Side-chain recognition between a nanobody and an SH3 domain-containing protein

The target is an SH3 domain-containing protein, and the chain used here may represent just one domain of it.

Target sequence: MNQYVVIKPHHSTYPDPITLKTGDKVIYGKEDTEYPNWIFCTSPSGKKGWVPKQILSQDKRPHFATVSEDYSAHELTVEAGETLTGLRQLNEWTFCRRDTGEEGWIPDSCIKKIT

Starting nanobody (VHH) sequence: QVQLVESGGALVQPGGSLRLSCAASGFISSIRRMRWYRQAPGKEREWVAGIYLSSGSTSYEDSVEGRFTISRDDARNTVYLQMNSLKPEDTAVYYCAARTMPLSEPDKTYWGQGTQVTVSS

Folding the sequences together gives this model.
Amino acid sequence: MNQYVVIKPHHSTYPDPITLKTGDKVIYGKEDTEYPNWIFCTSPSGKKGWVPKQILSQDKRPHFATVSEDYSAHELTVEAGETLTGLRQLNEWTFCRRDTGEEGWIPDSCIKKIT
Amino acid sequence: QVQLVESGGALVQPGGSLRLSCAASGFISSIRRMRWYRQAPGKEREWVAGIYLSSGSTSYEDSVEGRFTISRDDARNTVYLQMNSLKPEDTAVYYCAARTMPLSEPDKTYWGQGTQVTVSS
């Protein structure tokens, strides 16, 4: 696991993000035209959000996909100088854990690898 | 939300230069791309230049390439448009736009109020 330092603050504005479990079916929406591999999906509960294309498997029915791993679109709120543990990087975002145990996504432009 | 404030518009003579600024505030870490547009009276708003904030990659409309330069100052959360060799056809209101993509919302574009550039003898 990699260590990162926050170089630009990031503030979350959405307290109840889309959350998905392996095997969930979602409505497969648009892919972002400037940031590839993010798909705008609707969950079974009706929540909406961007989901990494890498965790979506094509369904036989058009406009549907099956989720291949657990996912939350939760974003961390962090200040510059904070240190984070990077758990997974996808599509210019990194899923991180802070010292309190809270986990969530941070844009790669907000962090720098410590090495 | 994101707020954008443009400044630096002025009256200049043909061949002159101006530097426009666009200061961003609010939830700015979700901004992925910033762009300059312009609109002359009675015309549609047209794209002028853009910058991707992650890579720093820039792009320009053909008529301004080589004369205009978009740049950024991350410490001030500000994007600039350096305009050189100005021509009367560059006369317009210049708008800054920011595109966001937070993971829980559709992408959204925010606009500033604009700053007037007039190129005239």

The target's site combines aromatic strand residues (Trp38, Phe40, Trp50, Trp93 and Trp105) with loops that carry further rings (His10, His11, Tyr14 and Tyr35) and acids (Asp32, Glu34 and Glu75). Numbering runs sequentially along each chain and follows no antibody scheme. All structures and effects on binding come from computation rather than measurement. Each round edits the nanobody and is compared with the parent sequence, the best design up to that point.

Round 1. With p.Leu103Ser in CDR3, computed binding goes down sharply. The leucine lies against target Trp38, Ala73, Glu75, Trp93 and Trp105, whereas the serine variant cannot be placed reliably. A small polar side chain probably leaves this largely aromatic pocket unfilled.

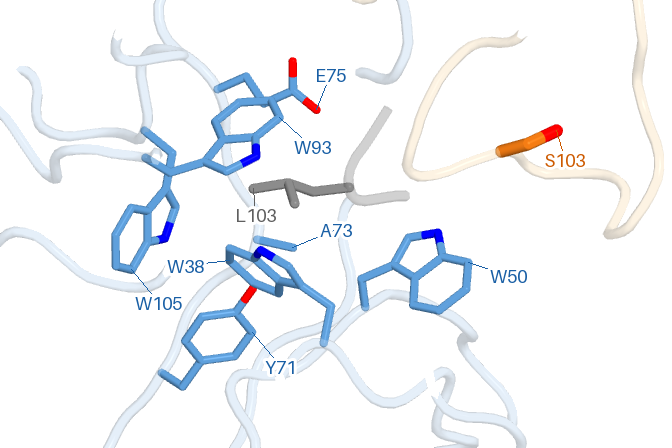
The p.Leu103Ser variant is overlaid on the parent pose, with the old side chain gray, the new one orange and target residues, including Trp38, Trp93 and Trp105, blue. The close-ups each come from a single predicted structure, whose polar contacts are dashed; a bond that most other predictions lack is treated as absent in the text.

Round 2. The CDR1 edit p.Arg32Tyr comes out ahead in the prediction and is carried forward. Both side chains rest on target Tyr35, but a backbone hydrogen bond to that residue gives way to a hydrogen bond from the tyrosine to target Asp32. A ring may suit this spot well enough to offset losses elsewhere, including binder Arg99's salt bridge to target Glu34.

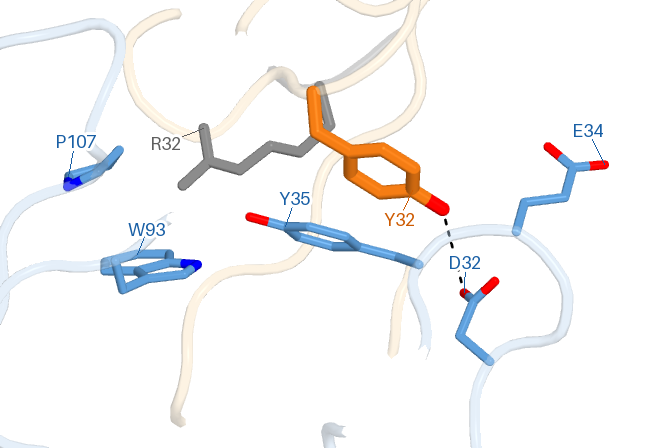
The edit p.Arg32Tyr is shown beside target Asp32, Glu34 and Tyr35.

Round 3. Predicted affinity is far lower for p.Met101Phe/p.Leu103Ala, both in CDR3. In the parent sequence, Met101 contacts target Tyr35, Trp38 and Trp50, while Leu103 fills its pocket and makes backbone hydrogen bonds to target Trp50 and Glu75. The variant has no dependable pose. Shortening the leucine could suffice to explain this, as round 1 suggests.

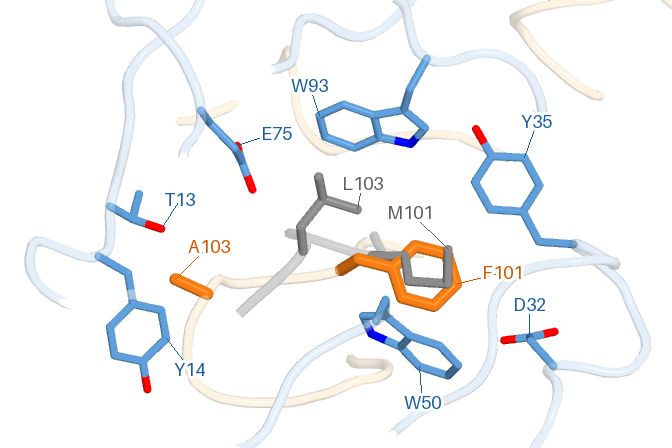
The p.Met101Phe/p.Leu103Ala variant is overlaid on the parent pose near target Tyr35, Trp50 and Trp93.

Round 4. The CDR1 variant p.Ser29Leu is expected to be a weaker binder. Serine touches and hydrogen-bonds to target His10, while leucine only grazes target His11 and Thr13, and binder Phe27 loses its contact with His11. New contacts elsewhere apparently fail to replace what the small hydroxyl side chain provides.

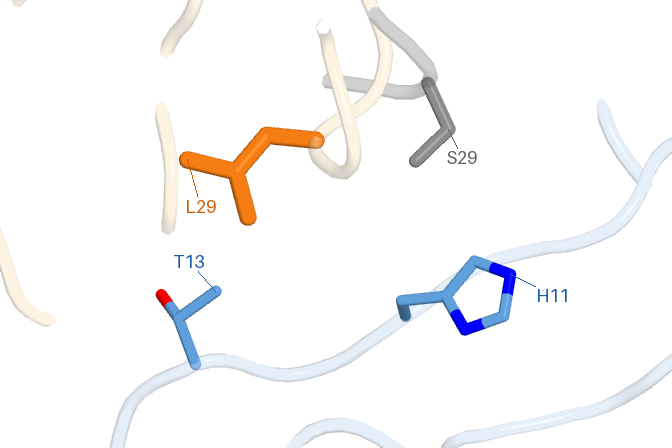
The edit p.Ser29Leu appears near target His11 and Thr13, with the parent overlaid on the new pose.

Round 5. Combining CDR2 and CDR3 edits in p.Tyr52Leu/p.Leu103Pro sends computed binding far down. Binder Tyr52 normally leans on target Glu34 and hydrogen-bonds to its backbone, but no convincing complex emerges for the variant. Leucine lacks the hydroxyl, and proline constrains the loop and removes a backbone NH, so either edit could be responsible.

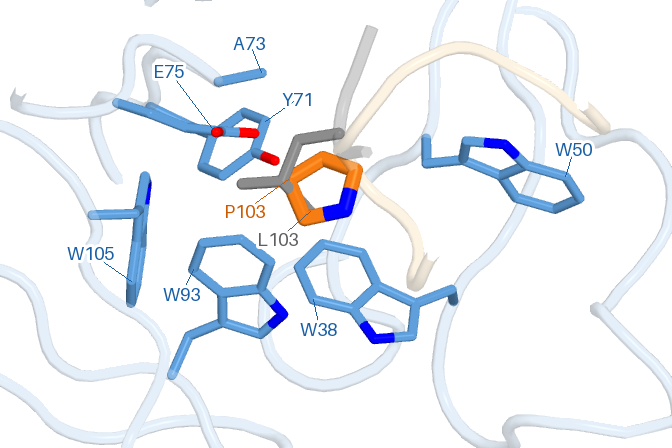
The edit p.Leu103Pro is shown among target Trp38, Trp50, Glu75 and Trp93.

Round 6. The pair p.Met101Phe/p.Leu103Pro comes out far behind in the prediction. CDR3 no longer has a credible placement on the target's tryptophans. Proline, shared with round 5, is the likelier cause, although it is not tested alone.

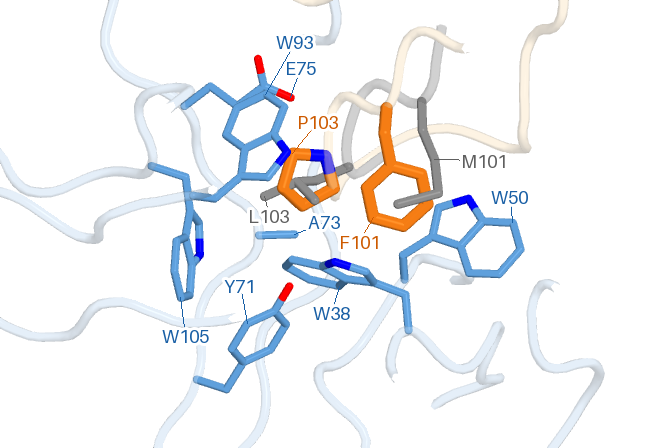
The edits p.Met101Phe/p.Leu103Pro appear with target Trp38, Trp50, Trp93 and Trp105.

Round 7. For p.Tyr32Val/p.Glu105Trp, in CDR1 and CDR3, predicted affinity is much lower. Valine still meets target Tyr35 but loses the hydrogen bond to target Asp32. Binder Glu105 lies against target Tyr14 and bonds through its backbone to target Trp50, whereas tryptophan merely brushes Tyr14 and Phe40. Both losses may contribute.

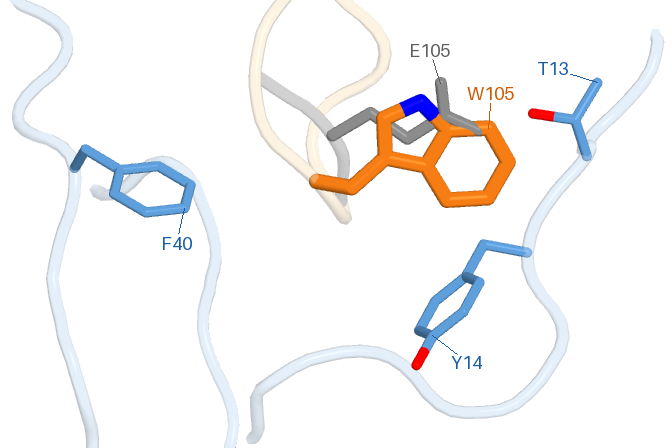
The edit p.Glu105Trp is shown near target Thr13, Tyr14 and Phe40.

Round 8. Computed binding goes down steeply with p.Arg33Lys/p.Ser104Val. In the parent sequence, CDR1 Arg33 forms a salt bridge with target Glu34, and CDR3 Ser104 sits against target Tyr14. The variant's pose is uncertain, so contacts cannot show whether lysine's shorter reach or valine's branching is the problem.

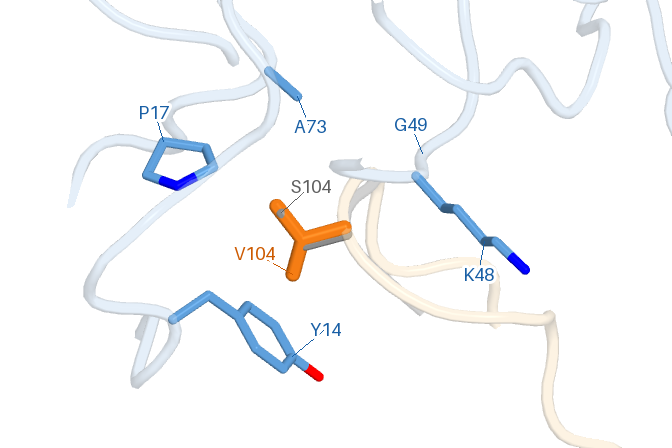
The edit p.Ser104Val appears beside target Tyr14, Pro17 and Gly49.

Round 9. The CDR3 edit p.Glu105Asp is expected to give a much weaker binder. Charge is preserved, yet the arrangement against target Tyr14 and Trp50 gives way to an unreliable pose. Side-chain length or backbone preference therefore seems to matter here.

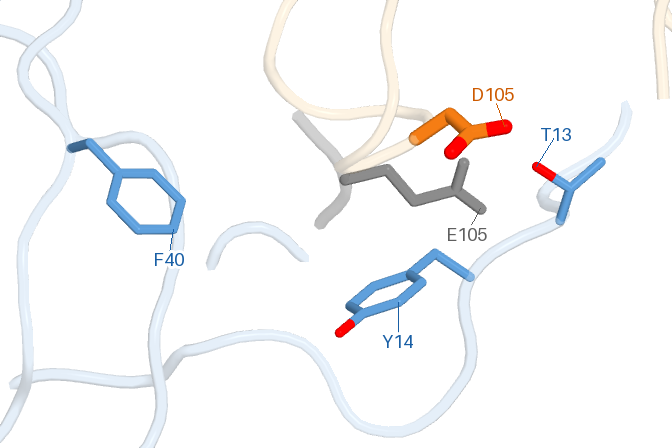
The edit p.Glu105Asp is shown with target Thr13, Tyr14 and Phe40.

Round 10. Predicted affinity is far higher for p.Ser30Arg/p.Met101Phe, which becomes the parent sequence. In CDR1, Ser30 has no lasting partner, but arginine reaches target His10, hydrogen-bonds to the His11 backbone and forms a salt bridge with Glu75. In CDR3, phenylalanine keeps methionine's contacts with target Tyr35, Trp38 and Trp50. Charge pairing and ring packing may each help, and their shares cannot be separated. The gain comes despite losses that include binder Tyr32's hydrogen bond to target Asp32.

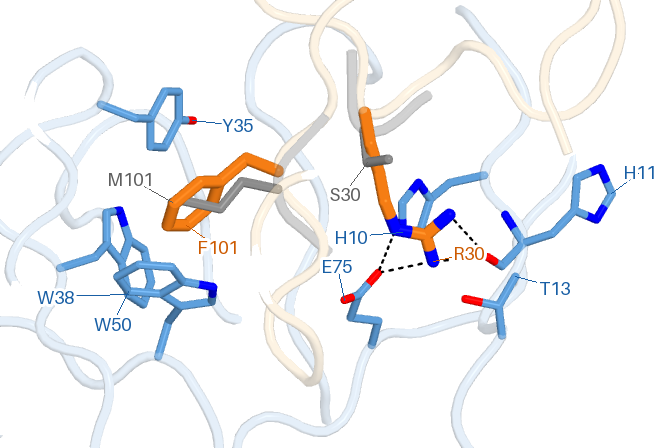
The edits p.Ser30Arg/p.Met101Phe appear with target His10, His11, Tyr35, Trp50 and Glu75.

Round 11. The CDR3 pair p.Phe101Leu/p.Leu103Ile falls far behind in the prediction. Both original residues nestle against target tryptophans, and their replacements yield no trustworthy pose. Since the new side chains are also hydrophobic, shape appears to count.

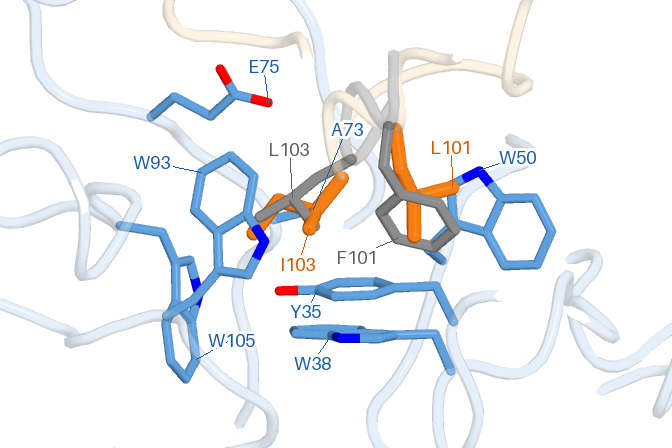
The edits p.Phe101Leu/p.Leu103Ile are shown among target Tyr35, Trp38, Trp50 and Trp93.

Round 12. With p.Tyr52Trp/p.Leu103Phe, the nanobody is expected to be a far weaker binder. Its Tyr52 only skims target Glu34 in the parent sequence, while Leu103 is closely surrounded. The variant cannot be positioned with confidence, plausibly because phenylalanine crowds the pocket, though the larger CDR2 ring may also interfere.

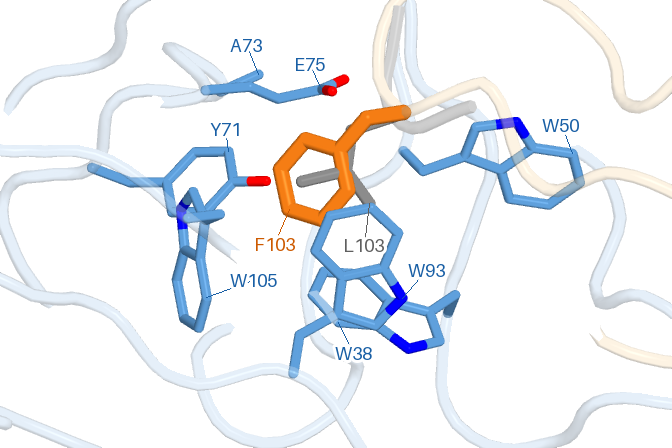
The edit p.Leu103Phe appears among target Trp38, Glu75, Trp93 and Trp105.

Round 13. The single CDR3 edit p.Phe101Val takes computed binding far down. Phenylalanine spans target Tyr35, Trp38 and Trp50, and with valine the complex is poorly defined. A short, branched side chain probably cannot cover those rings.

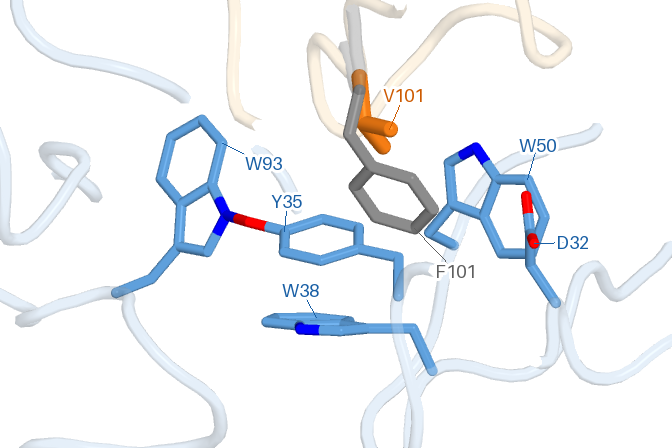
The edit p.Phe101Val is shown beside target Tyr35, Trp38 and Trp50.

Round 14. Computed binding goes up with p.Tyr32Phe/p.Asp107Ile, and both edits are kept. CDR1 Phe32 retains target Tyr35 and also contacts Glu34. In CDR3, Asp107 holds a negative charge near target Asp32, whereas isoleucine fits against that residue and Trp50. Binder Arg99 also regains its salt bridge to target Glu34. Relief of repulsion is a plausible reason, but neither edit is isolated.

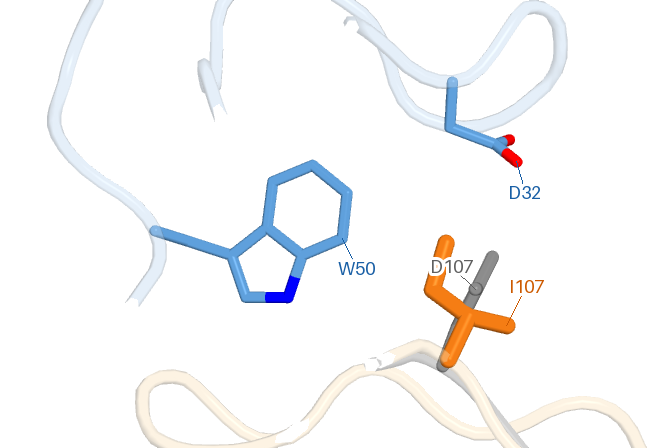
The edit p.Asp107Ile appears with target Asp32 and Trp50.

Round 15. Predicted affinity is much lower with p.Phe27Asn/p.Glu105Tyr. CDR1 Phe27 covers target His11 and Thr13, which asparagine scarcely reaches. CDR3 Tyr105 gains packing against target Tyr14, Phe40 and Trp50 but loses the backbone hydrogen bond to Trp50. Losses at either position may outweigh the added aromatic contact.

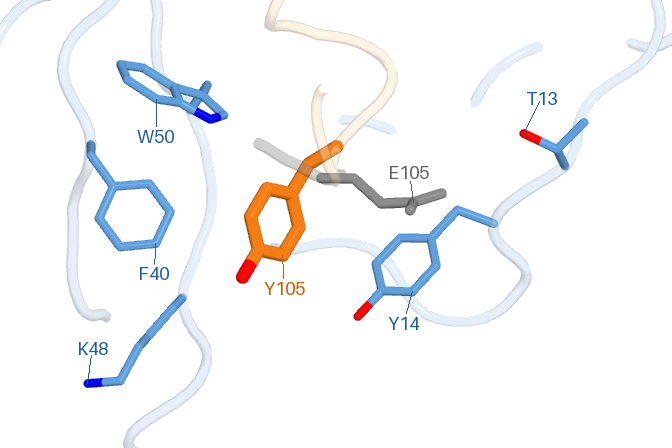
The edit p.Glu105Tyr is shown near target Tyr14, Phe40 and Trp50.

Round 16. The CDR3 pair p.Ser104Met/p.Ile107Leu comes out behind in the prediction. Methionine extends serine's contact with target Tyr14 to Pro17 and Ile18, and leucine keeps isoleucine's partners. These local contacts do not explain the decline, which may instead reflect binder Arg99 losing its salt bridges to target Asp32 and Glu34.

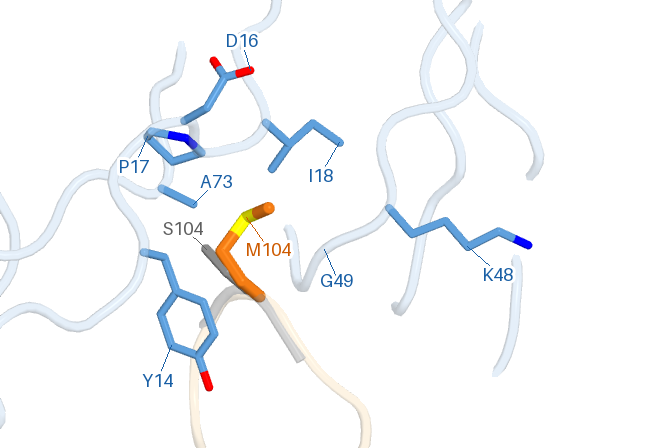
The edit p.Ser104Met appears beside target Tyr14, Pro17 and Ile18.

The best design in the series is that of round 14. It differs from the start by p.Ser30Arg/p.Arg32Phe/p.Met101Phe/p.Asp107Ile, has a confidently modelled interface and is expected to be a much stronger binder.

Final sequence: QVQLVESGGALVQPGGSLRLSCAASGFISRIFRMRWYRQAPGKEREWVAGIYLSSGSTSYEDSVEGRFTISRDDARNTVYLQMNSLKPEDTAVYYCAARTFPLSEPIKTYWGQGTQVTVSS

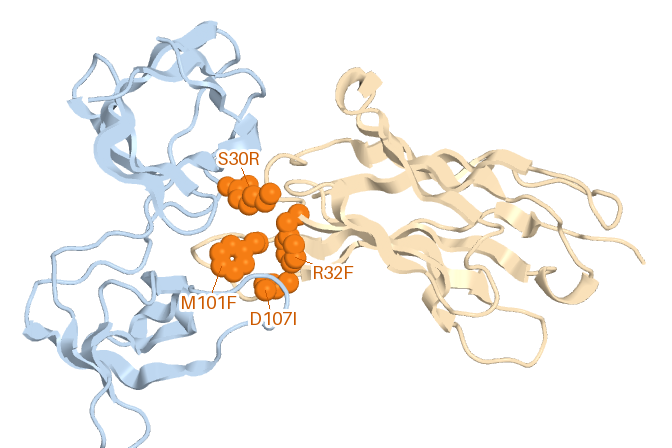
The whole final complex is shown with the target pale blue, the binder pale orange and the side chains that differ from the start as orange spheres.

The predictions favor a binder whose CDR3 sets Leu103 among the target's tryptophans, with Phe101 across the adjoining aromatic surface and glutamate retained at 105. Around the target's acidic Asp32 and Glu34, they favor binder arginines at 33, 35 and 99, with Tyr52 and the combination of aromatic Phe32 and uncharged Ile107. Facing the target's histidine loop, the preferred CDR1 offers a ring at 27, a small hydrogen-bonding serine at 29 and an arginine at 30 that also reaches target Glu75.

The same predictions argue against replacing binder Leu103, since every variant that does so falls far behind, although only serine is tested alone. They also disfavor valine at 101, leucine at 29 and aspartate at 105. Larger side chains at 104 and 105 deserve caution too, though the evidence there comes only from paired edits.